The target is a TusA family sulfurtransferase from Desulfobulbales: MAGNEDIILDFRNTFSSISLLKMTEVFSRMRPSQVMEIRGSDPDIRKDLLKVLPAASYEVLRDGESYTGPDFFRVRIRKCQD

The starting binder is a nanobody: QVKLQESGGGLVQPGESLTLSCAVSVRIADFFLYGWYRQAPGKQREMVASIIGGRRQYYLDSVKGRFTVSRDNTKNTVKLQMNSLKPEDTAIYYCNAYRYRRTKPEQYWGQGTQVTVSS

The predicted pose of the binder on its target:
């Protein structure tokens, strides 16, 4: 049961540590089963983003696999139940 | 509990260097992000440098190339090397540690250390 309003955070042009802080603040306020889509330019940032959240708090959705071009990624995560 | 203690501030002349240190009372790897912020009188606090996961660094444009942030695992400190200091770098500098724990973000601040660059 995906939420009917996905949250989109687009960091493709301006990723920084402030972007990471914003992502974690938004995630903390999401309801269980809500989906966040994160867009970025550097695939290595994708790993950093996922590592900052507790592993049991989200699941990565396969329906939102990133485009694997040379300069961007897209990852979709669903917030898990408490 | 978690405590951050800055040191290394002082009065210097333009063009000189300073190294700020932030002693962390828990294991340095307990936090995913460490940041250095500064606040000049009458201005908003701004992040000047940060280090994520002990390896990826970000800088405010006006300090890029002059400031370097790093973690010293041996001394359990976060450092800010400040080179080519300018009067506009005058501010109180704060160490910040950030993590996501349980269901929400947590962050901690030091008390600050004054850096004054005179002309």

The site is mostly helical, with the target's hydrophobic Leu20, Leu21 and Val52 alongside its polar Ser17 and Thr24 and acidic Asp48. Target loops contribute Phe15, Ser16, Leu53 and Pro54. The nanobody engages this surface through CDR1 (Phe32, Leu33), CDR2 (Ser50 to Tyr58) and CDR3 (Tyr98, Tyr100, Pro105).

Numbering runs sequentially along each chain, without an antibody scheme. Every variant makes substitutions in the baseline, the best nanobody so far. All structures and binding outcomes are computed predictions, not measurements.

The first variant combines Gly54Thr, Arg55Gly, Tyr98His and Tyr100Trp. Gly54 has no steady contact, Arg55 forms a salt bridge with target Asp48, Tyr98 hydrogen-bonds to target Thr24 and Glu25, and Tyr100 covers a patch including target Leu53 and Pro54. Predicted affinity rises, and all four substitutions enter the baseline. Thr54 hydrogen-bonds to Asp48 and Trp100 to the backbone of target Val52, while His98 only rests on target Leu21. The new bonds may outweigh those lost, though no substitution can be credited alone.

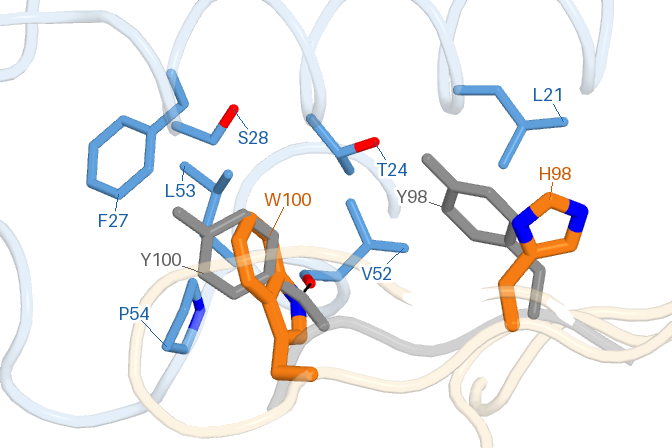
Tyr100Trp and Tyr98His are shown with old side chains gray, new ones orange, and target residues, including Leu21, Thr24 and Val52, blue. The close-ups each come from a single predicted structure, whose polar contacts are dashed; the discussion ignores those that don't recur across predictions.

Next come Ser50Arg, Ile52Leu, Arg56Thr and Thr103Ser. Ser50 hydrogen-bonds to target Ser17, Ile52 lies against target Leu20 and Asp48, Arg56 pairs with that aspartate, and Thr103 is peripheral. This is expected to be a much weaker binder. Arg50 and Thr56 still form hydrogen bonds, but the salt bridge is gone. That loss and extra bulk beside Ser17 are plausible causes.

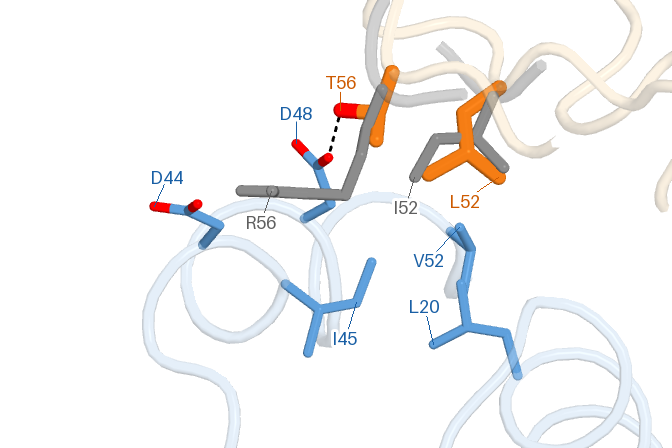
Arg56Thr and Ile52Leu appear near target Leu20, Asp44 and Asp48.

Ile52Leu returns with Ile28Leu, Arg102Gly and Glu106Gln. Of the old residues, only Ile52 has firm contacts, with target Leu20 and Asp48. Predicted affinity is essentially unchanged, so the baseline stays. Leu52 keeps both partners, suggesting that a similar aliphatic side chain fits here and that the preceding loss came from the other substitutions.

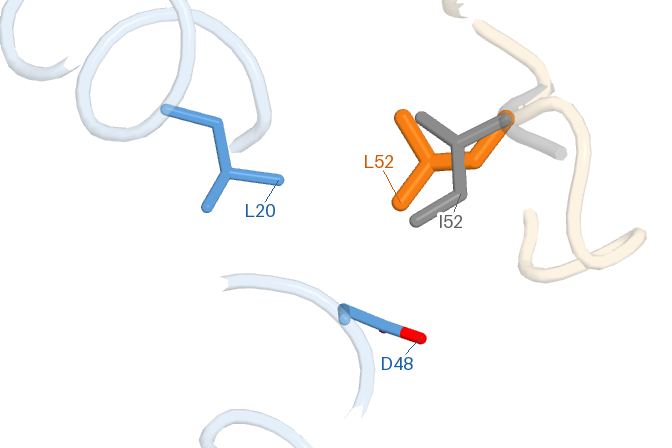
Ile52Leu is drawn beside target Leu20 and Asp48.

Phe32Ser, Leu33Tyr, Ile52His and Tyr58Leu alter CDR1 and CDR2 together. On the target, Phe32 touches Thr24 and Val52, Leu33 touches Ser17 and Leu21, and Ile52 and Tyr58 share Leu20. The variant is far less likely to bind, by the model, which cannot place it reliably. Putting polar groups against hydrophobic surface may be responsible.

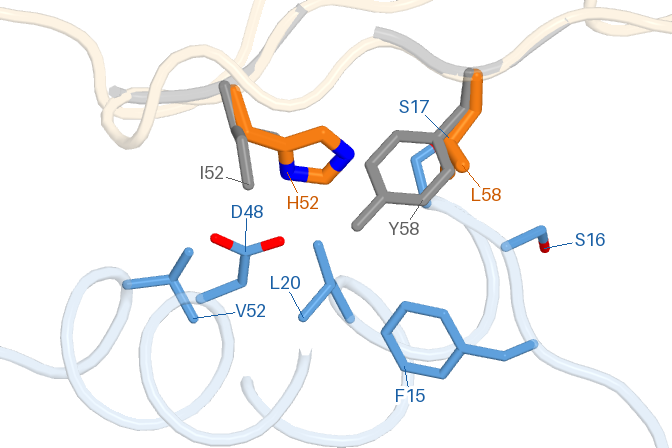
Tyr58Leu and Ile52His are overlaid on the baseline's pose, near target Phe15, Ser17, Leu20 and Asp48.

Another variant carries Leu33Ile, Tyr58Gln, His98Val and Trp100His. Leu33 and His98 meet target Leu21, Tyr58 spans target Phe15 to Ser17 and Leu20, and Trp100 bonds to the target's Val52 backbone. The set is predicted to impair binding. His100 preserves that bond and Leu21 stays covered, but Gln58 gives up Phe15 and Leu20 while bonding to the Ser17 backbone. The smaller side chains probably bury less hydrophobic surface.

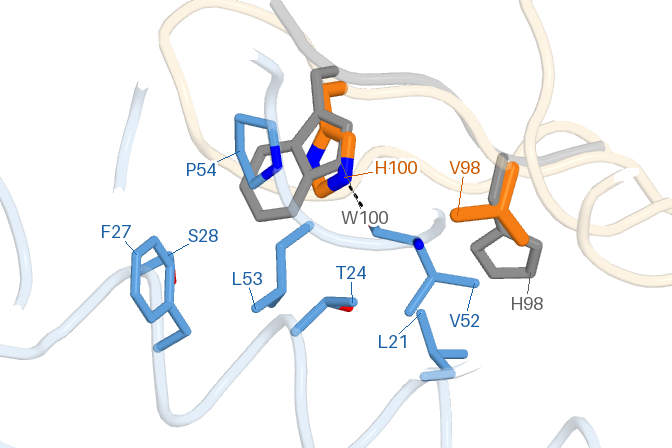
Trp100His and His98Val are shown with target Leu21, Thr24, Val52 and Pro54.

Ile52Pro alone replaces the side chain lying on target Leu20 and Asp48. Predicted affinity falls sharply. Pro52 makes no lasting contact, and the binder's Thr54 and Arg56 lose their hydrogen bond and salt bridge to Asp48. Proline restricts the backbone and lacks an amide hydrogen, so it may distort CDR2 beyond its own position.

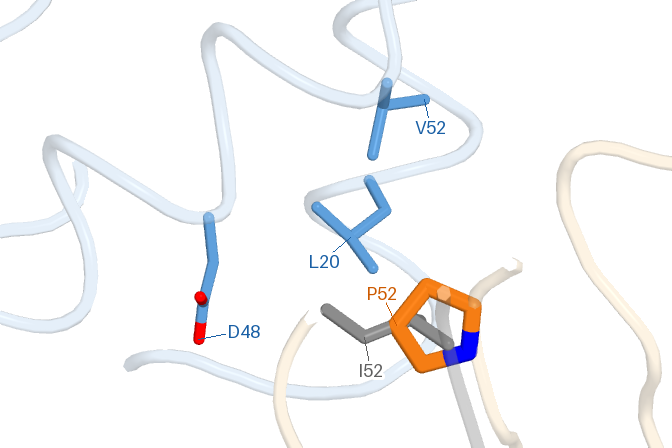
Ile52Pro appears with target Leu20, Asp48 and Val52.

Phe32Tyr, Leu33Trp, Trp100Phe and Thr103Asn follow. Phe32 and Trp100 both engage target Thr24 and Val52, Leu33 meets target Ser17 and Leu21, and Thr103 only grazes the surface. The variant is predicted to bind much more weakly. Tyr32 gains a hydrogen bond to Thr24 and Trp33 one to the Ser17 backbone, but Phe100 has no ring NH to donate to Val52. That loss, or crowding at position 33, may outweigh the gains.

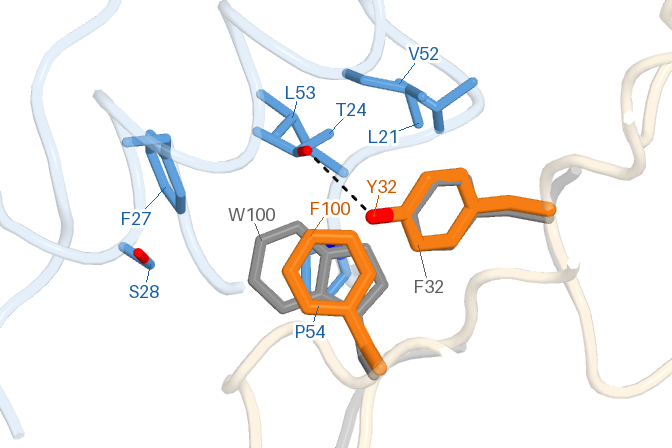
Trp100Phe and Phe32Tyr are drawn near target Thr24, Val52, Leu53 and Pro54.

The next set is Phe32Met, Leu33Ser, Ser50Asp and Arg56Tyr, whose old residues contact target Val52, Leu21, Ser17 and Asp48, respectively. Predicted affinity drops steeply. The nanobody shifts, and although Asp50 hydrogen-bonds to Ser17, Ser33 no longer reaches Leu21 and Tyr56 settles on target Phe15, Asp42 and Ile45. Losing both hydrophobic contact and the charge pair likely contributes.

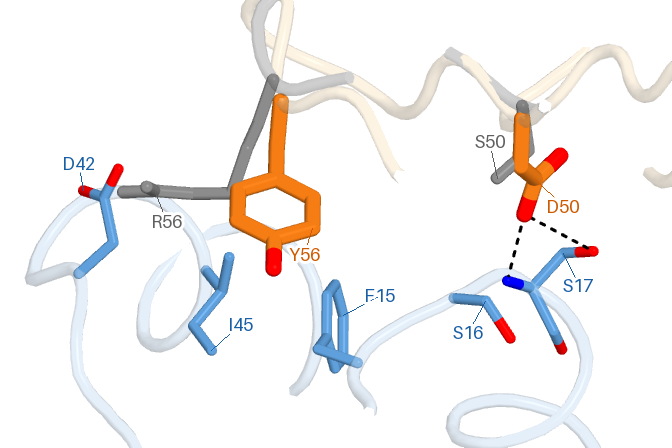
Arg56Tyr and Ser50Asp appear near target Phe15, Ser17 and Asp42, with the old binder overlaid on the new pose.

Phe32Tyr is then combined with Thr54Tyr, Trp100Leu and Pro105Trp. In the baseline, Phe32 and Trp100 share target Thr24 and Val52, Thr54 bonds to target Asp48, and Pro105 rests on target Ser28. The result is expected to be a far weaker binder. No dependable complex emerges, so crowding by the large new rings and loss of the tryptophan remain conjectures.

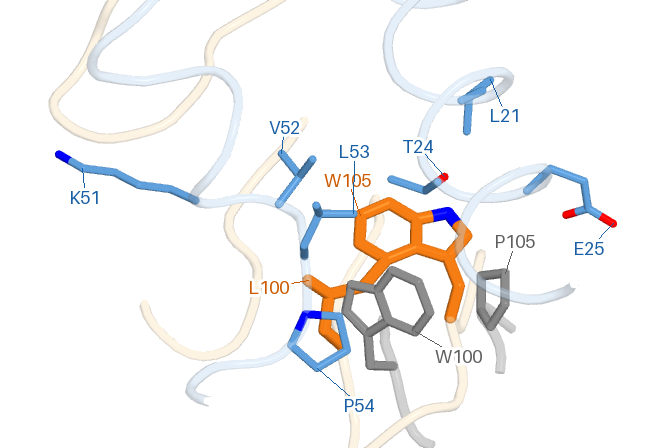
Trp100Leu and Pro105Trp are shown with target Thr24, Glu25, Val52 and Pro54.

Ser50Tyr changes only the serine that hydrogen-bonds to target Ser17. It is predicted to impair binding. Tyr50 touches Ser17 without that bond, and the binder's Tyr58 loses contact with target Ser17 and Leu20. The space seems to suit a small polar side chain that leaves its neighbor room.

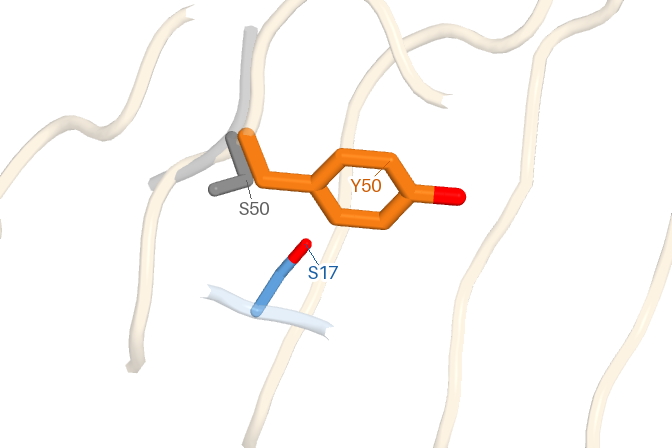
Ser50Tyr is drawn beside target Ser17.

Phe32Ile, Leu33Tyr, Arg56His and His98Tyr come next. Phe32 touches target Thr24 and Val52, Leu33 and His98 share target Leu21, and Arg56 pairs with target Asp48. By the model, binding becomes much less likely. Ile32 loses Thr24, and the mostly neutral His56 offers Asp48 a hydrogen bond instead of a salt bridge. Both tyrosines keep Leu21, though bulk at position 33 may add to those costs.

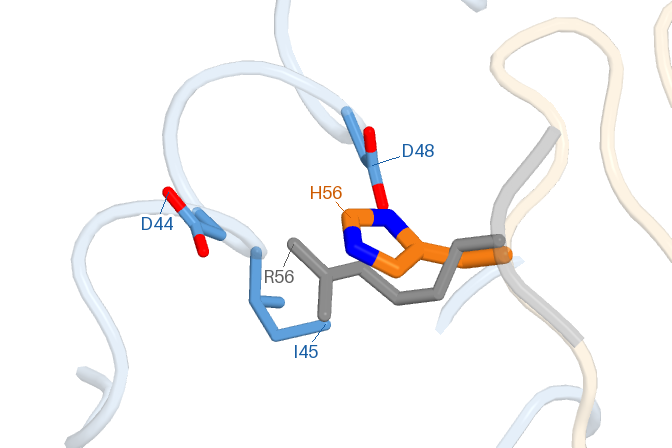
Arg56His appears with target Asp44, Ile45 and Asp48.

A further variant has Ala29Ser, Ile52Leu, Tyr58Phe and His98Arg. Ala29 has no stable partner, Ile52 and Tyr58 meet target Leu20, and His98 meets target Leu21. Predicted affinity stays about level, and the baseline is kept. Phe58 and Arg98 retain their predecessors' contacts and Leu52 adds target Val52, so the substitutions may be neutral or may offset one another.

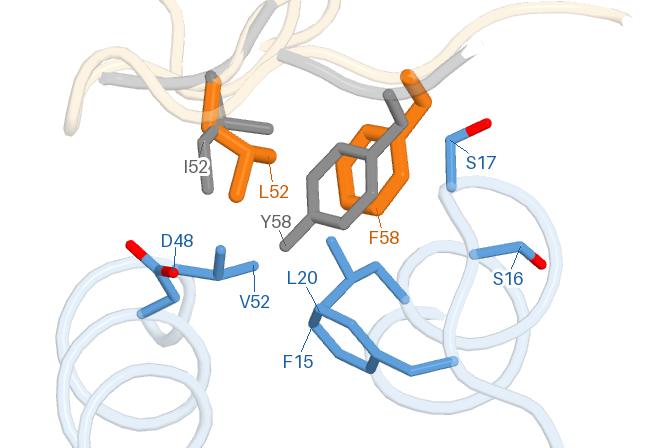
Tyr58Phe and Ile52Leu are shown near target Phe15, Ser17, Leu20 and Val52.

Tyr58Phe by itself removes the hydroxyl from the ring covering target Phe15, Ser16, Ser17 and Leu20. It is predicted to improve binding and joins the baseline. The ring keeps those partners, while binder Ile52, Thr54 and Arg56 gain target Val52, Lys47 and Phe15, respectively. A less polar ring may let CDR2 settle closer, a benefit apparently masked in the previous combination.

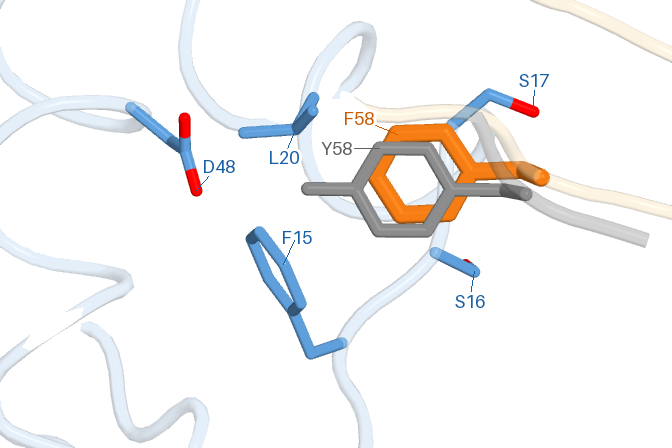
Tyr58Phe is drawn with target Phe15, Ser16, Ser17 and Leu20.

Ile52Ala shortens the side chain now touching target Leu20, Asp48 and Val52. The variant is predicted to bind more weakly. Ala52 only brushes Leu20, suggesting that a methyl group cannot fill the space that isoleucine or leucine occupies.

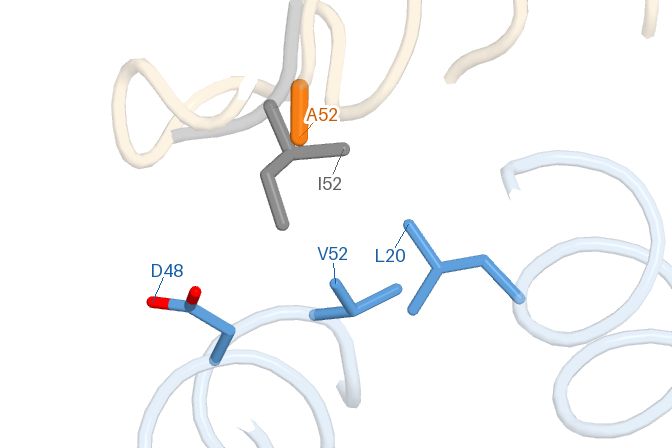
Ile52Ala appears beside target Leu20, Asp48 and Val52.

Phe32Tyr, Leu33Ile, Phe58Gly and Thr103Asp are made together. On the target, Phe32 meets Thr24, Leu33 meets Leu21, Phe58 covers Phe15 to Ser17 and Leu20, and Thr103 now reaches Phe27 and Lys79. Predicted affinity falls. Tyr32 adds a hydrogen bond to Thr24, but Ile33 loses Leu21, and Gly58 and Asp103 hardly reach the target. Reduced packing is the likely cost.

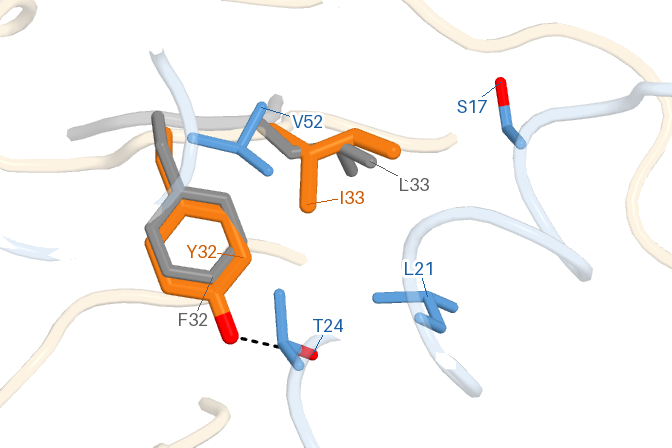
Phe32Tyr and Leu33Ile are shown with target Ser17, Leu21, Thr24 and Val52.

Tyr34Phe, Gly53Ile, Gly55Arg and Lys104Asp form the next variant. Tyr34 and Gly55 lack steady contacts, while Gly53 skims target Lys51 and Lys104 skims target Ser28. This is expected to be a stronger binder, and all four substitutions are carried forward. Only Ile53 gains a contact, lying against Lys51, whose long hydrocarbon stem suits a nonpolar partner. That may help, as might stiffening CDR2 by replacing glycines, but the effects are not separated.

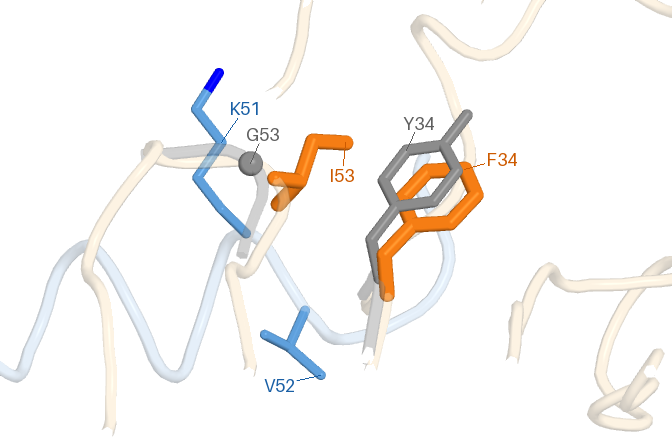
Gly53Ile and Tyr34Phe are drawn with target Lys51 and Val52.

Ile52Tyr, Trp100Phe, Asp104Pro and Pro105Val are tried on this baseline. Ile52 and Trp100 both engage target Val52, while Pro105 and, faintly, Asp104 touch target Ser28. The combination is predicted to impair binding severely. Tyr52 loses Val52, Phe100 keeps its packing without the backbone hydrogen bond, and Val105 moves to target Thr24. A baseline salt bridge from binder Arg102 to target Asp82 also disappears, so several losses probably add up.

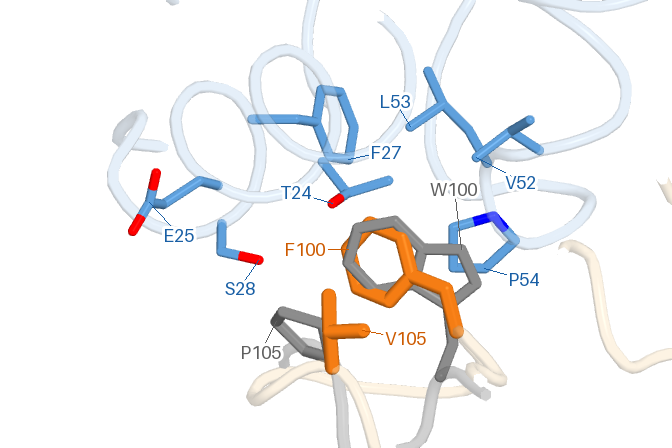
Trp100Phe and Pro105Val appear near target Thr24, Phe27, Ser28 and Val52.

Ser50Tyr, Arg56His, Trp100Ile and Arg102Lys each replace a residue making a polar contact, with target Ser17, Asp48, the Val52 backbone and Asp82, respectively. The variant is much less likely to bind, by the model. Its placement is too uncertain to reveal contacts, though the result agrees with earlier substitutions of Ser50, Arg56 and Trp100.

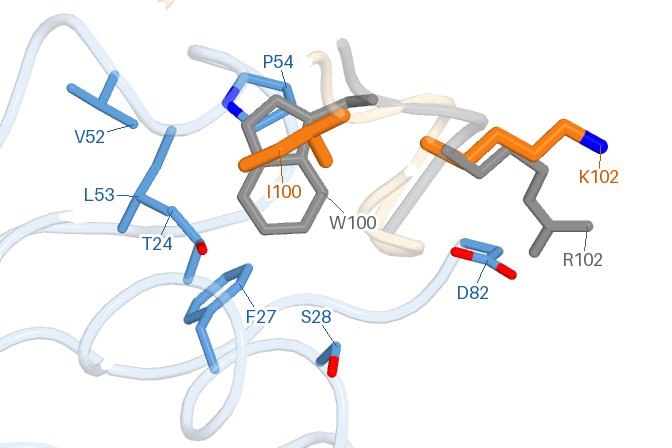
Trp100Ile and Arg102Lys are shown with target Phe27, Val52, Pro54 and Asp82.

Phe32Gly, Ser50Phe, Ile53Val and Asp104Ala alter residues that respectively touch target Val52, bond to Ser17, lie against Lys51 and skim Ser28. Predicted affinity falls a long way. There is no trustworthy pose to explain why, but removing the ring at position 32 and adding one at position 50 are reasonable suspects.

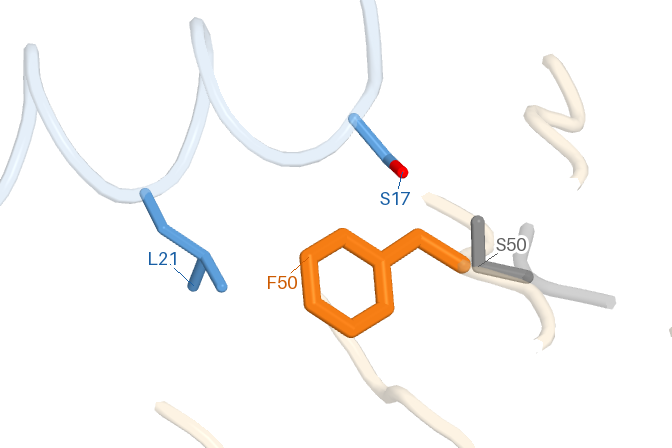
Ser50Phe is drawn near target Ser17 and Leu21.

The best design overall carries Tyr34Phe, Gly53Ile, Gly54Thr, Tyr58Phe, Tyr98His, Tyr100Trp and Lys104Asp, with position 55 back to arginine. It has a confidently modeled interface and is predicted to bind far more tightly than the starting nanobody.

Its sequence is: QVKLQESGGGLVQPGESLTLSCAVSVRIADFFLFGWYRQAPGKQREMVASIIITRRQFYLDSVKGRFTVSRDNTKNTVKLQMNSLKPEDTAIYYCNAHRWRRTDPEQYWGQGTQVTVSS

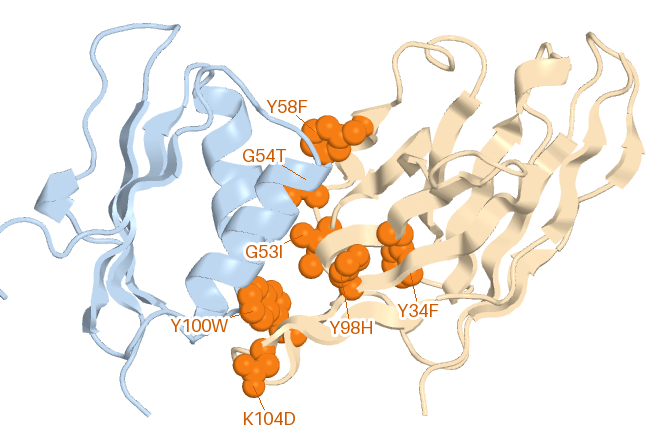
The whole complex shows the target in pale blue and the binder in pale orange, with side chains that differ from the start as orange spheres.

Against this target, the predictions favor well-fitted hydrophobic side chains supported by specific polar contacts. The binder's packing comes from phenylalanine at 32 against target Thr24 and Val52, leucine at 33 against target Leu21, and isoleucine or leucine at 52 against target Leu20. At 58, phenylalanine is preferred to tyrosine. Isoleucine at 53 may add to this by covering target Lys51, while position 98 keeps its contact with Leu21 through varied side chains.

For polar contacts, the predictions favor a small serine at 50 facing target Ser17, and threonine at 54 with a positively charged arginine at 56 facing target Asp48. Tryptophan at 100 both covers the target's Leu53 and Pro54 and donates a hydrogen bond to its Val52 backbone. The evidence is cleanest at 50, 52 and 58, where single substitutions isolate the effect.

The predictions argue against bulk at 50 and against proline or alanine at 52. Less directly, they discourage large rings at 33, removing the charge at 56, and shrinking the aromatic residues at 32, 58 or 100. An added hydrogen bond should not be expected to repay lost packing or a lost salt bridge.